Varying a nanobody against a Bacteroidales nucleotidyl transferase domain

A lone tryptophan sits in a loop of this target, a polymerase nucleotidyl transferase domain-containing protein from Bacteroidales. It belongs to a site assembled from loops, strands and helices.

Target sequence: MRHTEIIKDIRKKLQQFPPQVMAILYGSEARGDARPDSDIDLLILVNRENITEQERQDIMNPLFEVEYETGVLINPIVLLEKQWGKVVTPFYENVMKEGIVL

Starting nanobody (VHH): EVQLVESGGGLVQPGGSLRLSCAASGRSFSFSSMAWYRQAPGKGRELVAGIFVFRGPEYADSVKGRFTISRDNAKNTLYLQMNSLRPEDTAVYYCAATDGATGLADQDKAESYDYWGQGTLVTVSS

Backbone model:
């Protein structure tokens, strides 16, 4: 994990949400083969029946702030937790194999 | 301050039942891995059962079909229902939970757990 301090900041900012969202690091940072210019790939799961556009923006805005402050791109995917794993895709399998819960 | 407090241990005859509880405080563990470990005298600590992120409950082979792990998120409490107890189940039982930066593939490894309770003794003897 190359961006350890940035990832700690992301975890801290996301822990402030009610209900608690779950963030999972995947891709090169989770595999340990990230370069200094690598993006930070995040899966964000929300434990709700649905998610409004306002709630999505409330999750995204702290991440945009970190991106602006650090110059490191953050690629979030925001999904409902209840949908995660209902269909087993290559993406699902890779995240389950390499993912790190923040 | 995070604390995990186990209860429900005691002396029971073979074939009996006990229910262990682990009351967690200091934060919610709804999205964390939680597990029961046990350590018999003179032996290493071993996984008994876990509730893992995105995986169903998992059990050690030695307890499958006899033990049931469950969690009540509203009470922030982890449970272990132990049925058909045997003398080899005698051990100190520990509750454990993760905090962060936990690999999804490593949830069954003791080193992934950041918080541990003090333990509750279960003795299965005639």
């Amino acid at each position: 994990m190359r961006h350890t301090e940035i990832i700690k900041d992301i975890r801290k900012k996301l822990q402030q949400f009610p209900p608690q969202v779950m963030a999972i690091l995947y891709g090169s940072e989770a595999r340990g083969d990230a370069r200094p210019d690598s993006d930070i790939d995040l899966l964000i799961l929300v434990n709700r029946e649905n998610i409004t556009e306002q709630e999505r923006q409330d999750i995204m805005n702290p991440l945009f702030e970190v991106e602006y402050e650090t110059g490191v791109l953050i690629n979030p995917i925001v999904l409902l937790e209840k949908q995660w794993g209902k269909v087993v895709t290559p993406f699902y399998e890779n995240v389950m194999k390499e993912g790190i819960v923040l | 301050e995070v604390q995990l407090v186990e209860s429900g241990g005691g002396l029971v005859q073979p074939g009996g039942s006990l229910r262990l509880s682990c009351a967690a405080s200091g934060r919610s563990f709804s999205f964390s891995s939680m597990a029961w470990y046990r350590q018999a005298p003179g032996k290493g600590r071993e996984l008994v059962a876990g509730i893992f992120v995105f995986r169903g409950p998992e059990y050690a082979d030695s307890v499958k079909g006899r033990f049931t792990i469950s969690r009540d998120n509203a009470k922030n409490t982890l449970y272990l229902q132990m049925n058909s107890l045997r003398p080899e189940d005698t051990a100190v039982y520990y509750c454990a939970a993760t905090d962060g930066a936990t690999g999804l593939a490593d949830q069954d490894k003791a080193e992934s757990y950041d918080y541990w309770g003090q333990g509750t003794l279960v003795t299965v003897s005639s």

Each mutant was made from the best design so far, called the baseline, and compared with it. All structures and binding outcomes here were predicted by computer, and none was measured. Numbering runs sequentially along each chain rather than following an antibody scheme.

Mutant 1. Leu104→Phe enlarged a side chain in the binder's CDR3 loop. The starting design could not be placed reliably on the target, so the leucine's contacts were unknown. In the prediction, the mutant seemed to bind less strongly than the baseline. Its placement was also uncertain, leaving no structural explanation.

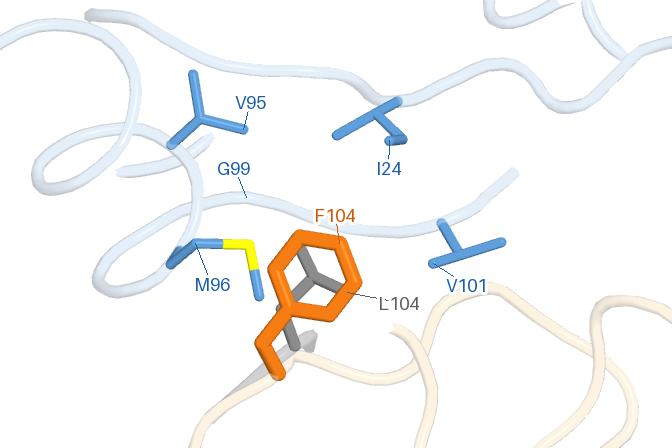
Leu104→Phe with target Ile24, Met96 and Val101, showing the old side chain in gray, the new one in orange and target residues in blue. The close-ups each come from a single predicted structure, whose polar contacts are dashed; the text goes by what most predictions agree on, which may be fewer bonds.

Mutant 2. Ala101→Leu lengthened another CDR3 residue whose contacts were unknown. This mutant was expected to bind more tightly and became the baseline. It took a defined position, with the leucine against target Lys8 and Leu102 and its backbone hydrogen-bonded to that of target Val101. The added nonpolar surface probably helped anchor the loop.

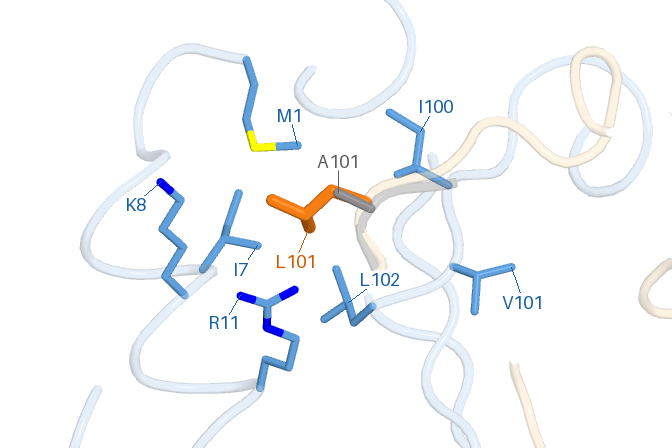
Ala101→Leu with target Lys8, Val101 and Leu102.

Mutant 3. CDR3 was altered by Leu101→Phe and Gly103→Arg. The leucine had rested on target Lys8 and Leu102, while the glycine only grazed target Gly99 and Ile100. The predicted grip tightened, and both mutations were kept. Phenylalanine additionally reached target Met1, Arg11 and Ile100, while arginine lay against target Ile100 and hydrogen-bonded to the backbone of Ala30 and Glu98. Elsewhere, contacts shifted, and binder Asp99 lost a salt bridge to target Arg11. Either mutation, or both, could explain the gain.

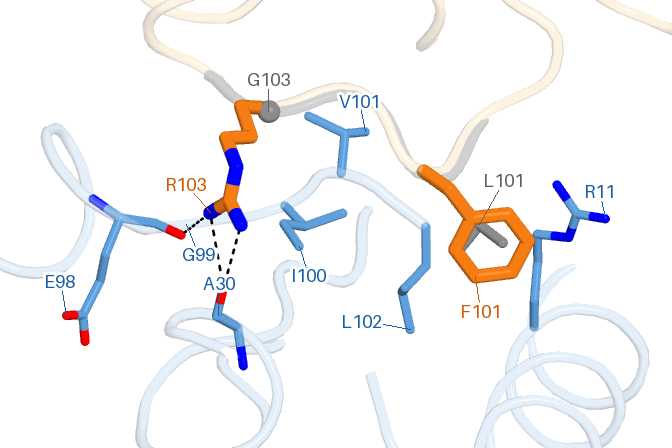
Leu101→Phe and Gly103→Arg with target Arg11, Ala30, Glu98 and Ile100.

Mutant 4. Phe54→Arg replaced a CDR2 ring that touched target Met22, Ile24, Leu45, Glu81, Trp84 and Met96. The mutation weakened predicted binding and was dropped. Arginine formed a salt bridge with target Glu81 and a hydrogen bond to the Trp84 backbone, but lost Ile24 and Met96. The polar bonds apparently could not repay the cost of putting a charge in a mostly oily patch.

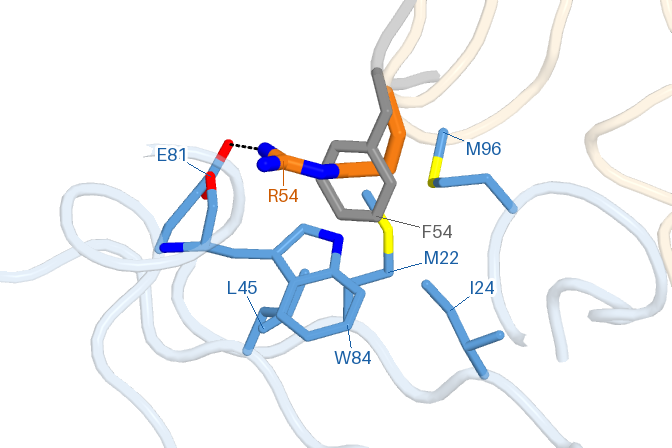
Phe54→Arg with target Met22, Leu45, Glu81 and Trp84.

Mutant 5. Phe101→Gly removed the binder side chain lying against target Met1, Lys8, Arg11, Ile100 and Leu102. As modelled, the mutant seemed to bind less strongly, so phenylalanine stayed. Only the backbone hydrogen bond to target Val101 survived, suggesting that side-chain packing mattered here too.

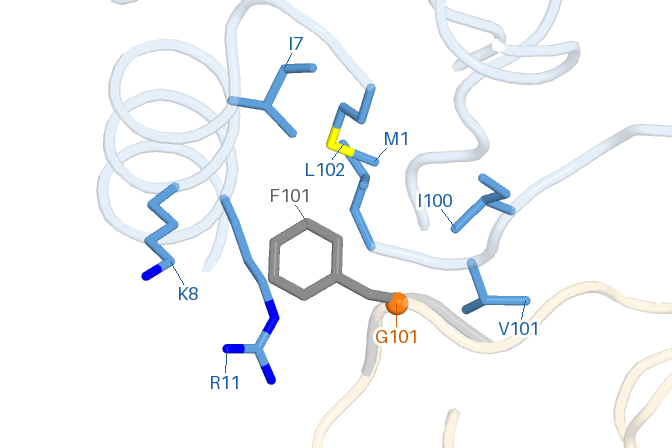
Phe101→Gly with target Lys8, Arg11, Val101 and Leu102.

Mutant 6. Arg27→Gln neutralized a CDR1 residue that sat near another positive charge, target Arg11. The mutant was expected to bind about as well as the baseline and was not kept. Glutamine made no lasting contact, and any repulsion it relieved was probably small.

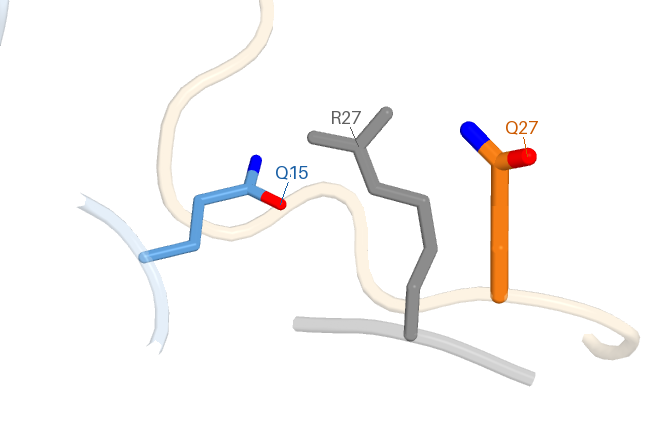
Arg27→Gln with target Gln15.

Mutant 7. CDR3 was altered by Asp99→Trp and Ala105→Lys. The aspartate's backbone had hydrogen-bonded to target Arg11, and the alanine had brushed target Met96 and Lys97. The computed grip stayed about the same, and neither mutation was retained. The larger side chains found no new partners, which may explain the tie, although binder Phe31 lost target Gln20 and binder Phe101 lost its backbone bond.

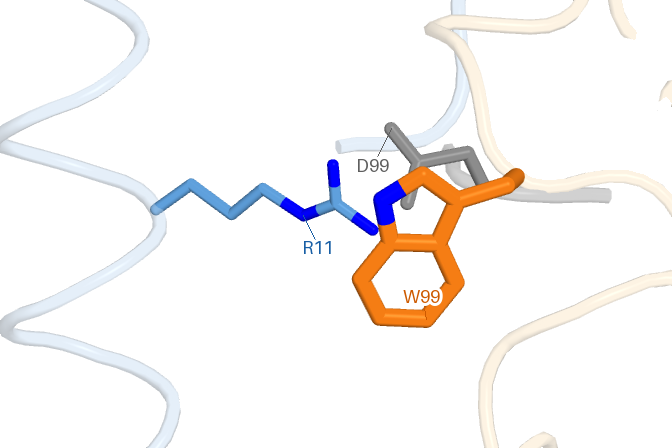
Asp99→Trp with target Arg11.

Mutant 8. Phe101→Arg put a positive charge where the binder's ring met target Met1, Lys8, Arg11, Ile100 and Leu102. It greatly weakened predicted binding and was discarded. Like glycine, arginine kept only the backbone bond to target Val101. Its heavier penalty plausibly came from target Lys8 and Arg11, whose hydrocarbon stems can support a ring but whose tips repel positive charge.

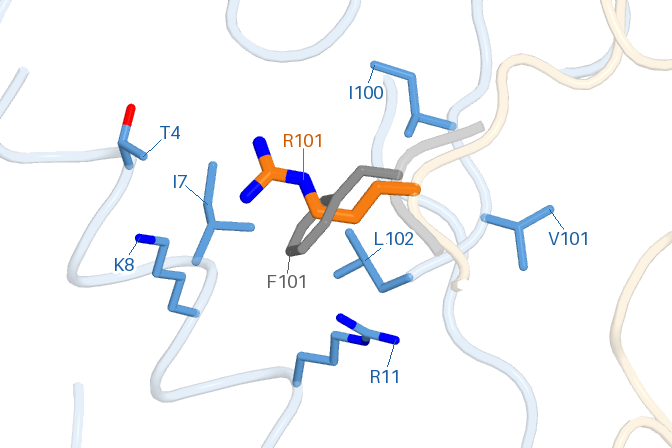
Phe101→Arg with target Lys8, Arg11 and Val101.

Mutant 9. Phe31→Asn put a small polar residue in CDR1, where the ring had touched target Gln20 and Met22. In the prediction, this mutant seemed to bind more strongly, and it became the baseline. Asparagine lay against target Pro19 and Met22, while binder Phe101 lost target Met1. These contacts did not clearly explain the improvement.

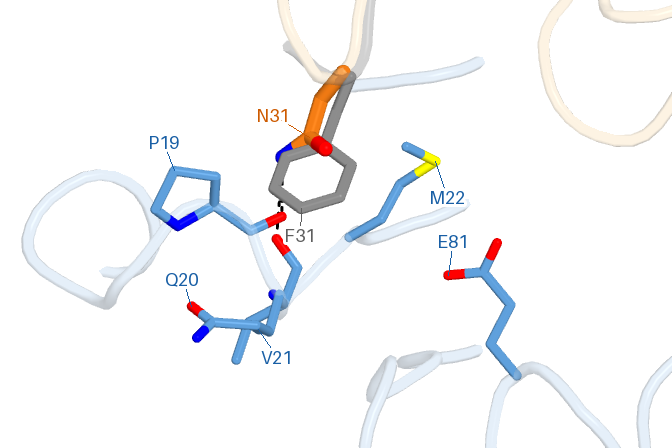
Phe31→Asn with target Pro19, Gln20 and Met22.

Mutant 10. Leu104→Ile moved the branch point of a CDR3 side chain. Leucine had contacted target Ile24, Val95, Met96, Gly99 and Val101, with a backbone hydrogen bond to Gly99. The mutant was expected to bind more tightly and was carried forward. Isoleucine kept all of these except Val95, while binder Phe54 gained target Val101 and binder Phe101 lost target Ile100. A subtle change in fit between the loops may have helped.

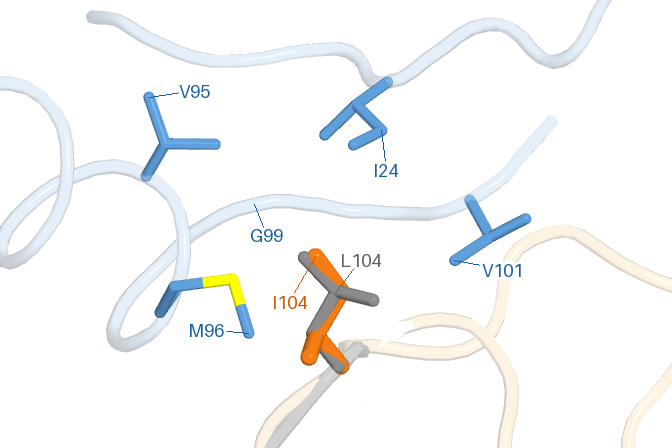
Leu104→Ile with target Ile24, Val95, Met96 and Gly99.

Mutant 11. CDR2 was altered by Phe54→Leu, replacing a ring that by then touched target Met22, Ile24, Leu45 and Val101. The modelled grip tightened, giving a new baseline. Leucine held the first three contacts and traded target Val101 for Trp84 and Met96. Binder Ile104 also lost target Val101. A compact nonpolar side chain apparently fitted this patch better than a flat ring.

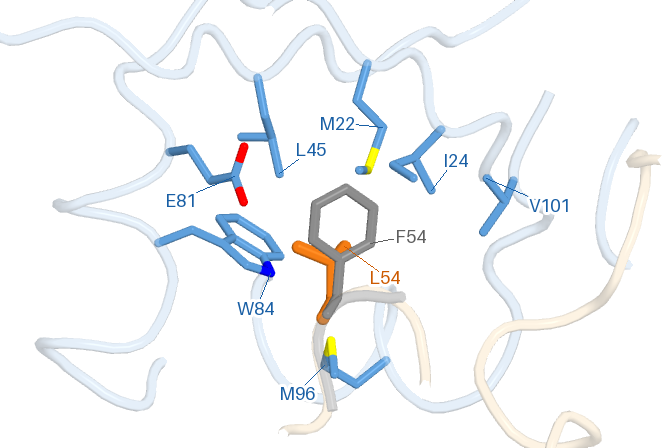
Phe54→Leu with target Met22, Ile24, Leu45, Trp84 and Met96.

Mutant 12. Ile104→Arg introduced a charge where the binder nestled against target Ile24, Met96 and Gly99. It sharply weakened predicted binding and was dropped. The nanobody could no longer be placed reliably, probably because this nonpolar surface could not accommodate a long, charged side chain.

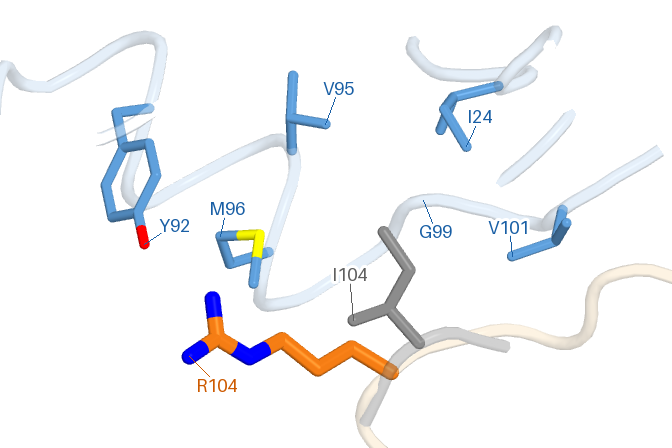
Ile104→Arg, overlaid on the baseline's pose, with target Ile24, Met96 and Gly99.

Mutant 13. Thr102→Val exchanged a hydroxyl for a methyl on a CDR3 residue bonded backbone to backbone with target Val101. As modelled, the mutant seemed to bind about as strongly as the baseline, so threonine stayed. Valine kept the bond and added packing against the same residue, while binder Phe101 gained target Ile7. The backbone presumably did most of this position's work.

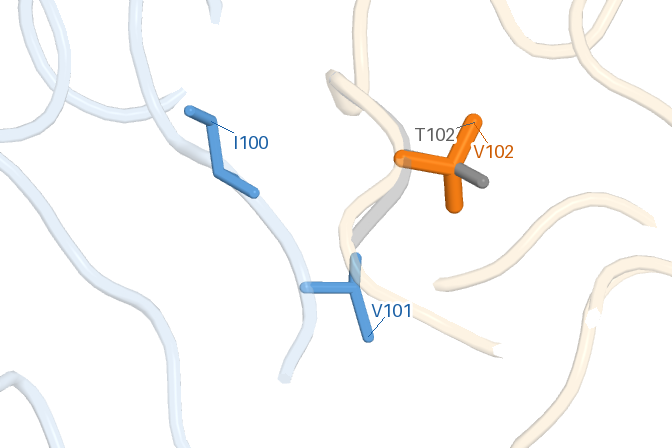
Thr102→Val with target Ile100 and Val101.

Mutant 14. Phe101→Met substituted a flexible nonpolar chain for the binder's ring, then resting on target Lys8, Arg11 and Leu102. The mutant was expected to bind about as well as the baseline, which remained in place. Methionine preserved those contacts and the backbone bond, and added target Met1. Nonpolar bulk therefore seemed to matter more than aromaticity.

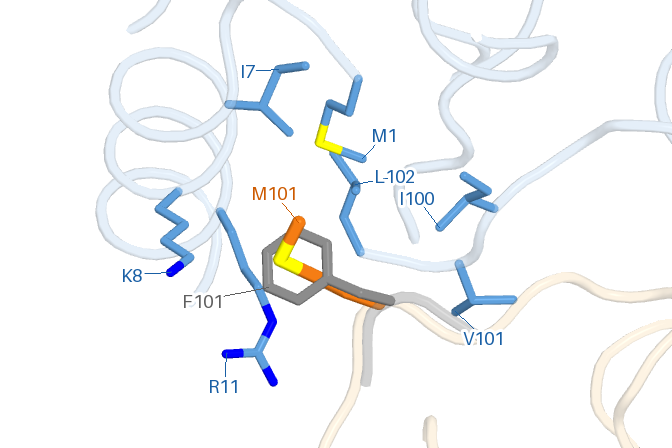
Phe101→Met with target Met1, Lys8, Arg11 and Leu102.

Mutant 15. Ile104→Leu restored the original CDR3 residue where isoleucine touched target Ile24, Met96 and Gly99. It left predicted binding essentially unchanged, and isoleucine stayed. Leucine regained target Val95 and Val101, and binder Leu54 reached target Glu81. Isoleucine's earlier advantage may have depended on having phenylalanine at binder position 54.

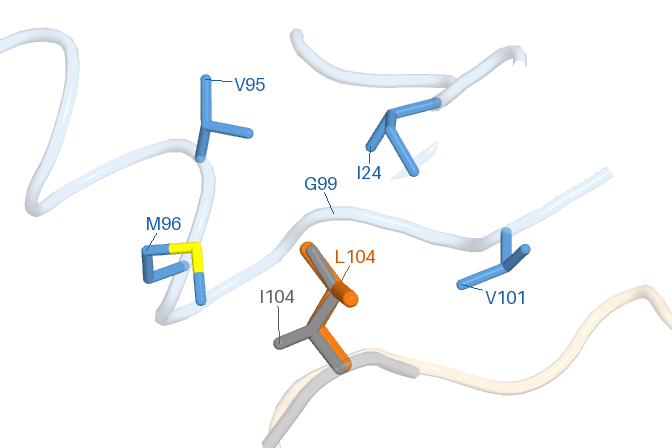
Ile104→Leu with target Ile24, Val95, Met96 and Val101.

Mutant 16. The binder was altered by Arg55→Thr in CDR2 and Ile104→Val in CDR3. The arginine had only skimmed target Met96, while the isoleucine sat against target Ile24, Met96 and Gly99. The predicted grip loosened, and neither mutation was kept. Threonine's contact remained marginal, valine kept the backbone bond but lost target Ile24, and binder Leu54 lost target Leu45. Valine's shorter reach was a plausible cause, but neither mutation was tested alone.

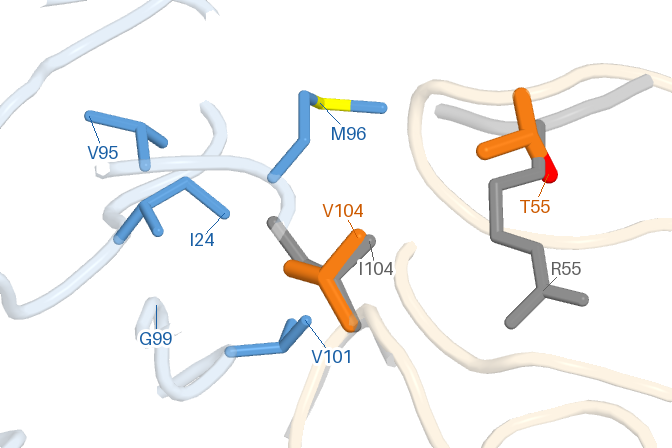
Arg55→Thr and Ile104→Val with target Ile24, Met96 and Gly99.

The best design in the series was mutant 11, which carried Phe31→Asn, Phe54→Leu, Ala101→Phe, Gly103→Arg and Leu104→Ile relative to the start. It ranked far above the start in predicted binding, and its interface was modelled with confidence.

Final sequence: EVQLVESGGGLVQPGGSLRLSCAASGRSFSNSSMAWYRQAPGKGRELVAGIFVLRGPEYADSVKGRFTISRDNAKNTLYLQMNSLRPEDTAVYYCAATDGFTRIADQDKAESYDYWGQGTLVTVSS

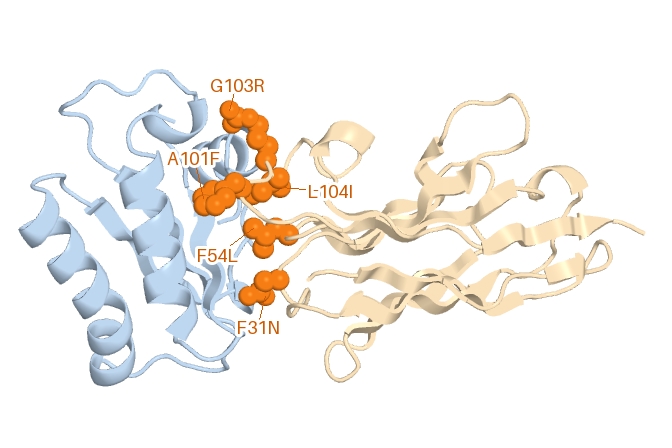
The final complex, with the target in pale blue, the binder in pale orange and side chains that differ from the start as orange spheres.

The predictions favored a binder with three nonpolar anchors. At binder position 54, leucine best suited the patch formed by target Met22, Ile24, Leu45, Trp84 and Met96. At position 101, phenylalanine or methionine covered target Lys8, Arg11 and Leu102. At position 104, isoleucine or leucine fitted against target Ile24, Met96 and Gly99.

Hydrogen bonds held the CDR3 backbone along target Gly99 and Val101. Binder Arg103 added bonds to the backbone of target Ala30 and Glu98, though its own contribution was never isolated. At binder position 31, asparagine was preferred to phenylalanine.

Above all, the predictions argued against arginine at any of the three anchors, even where it could form a salt bridge. They also disfavored very small residues at binder position 101 and, less conclusively, phenylalanine or valine at 104.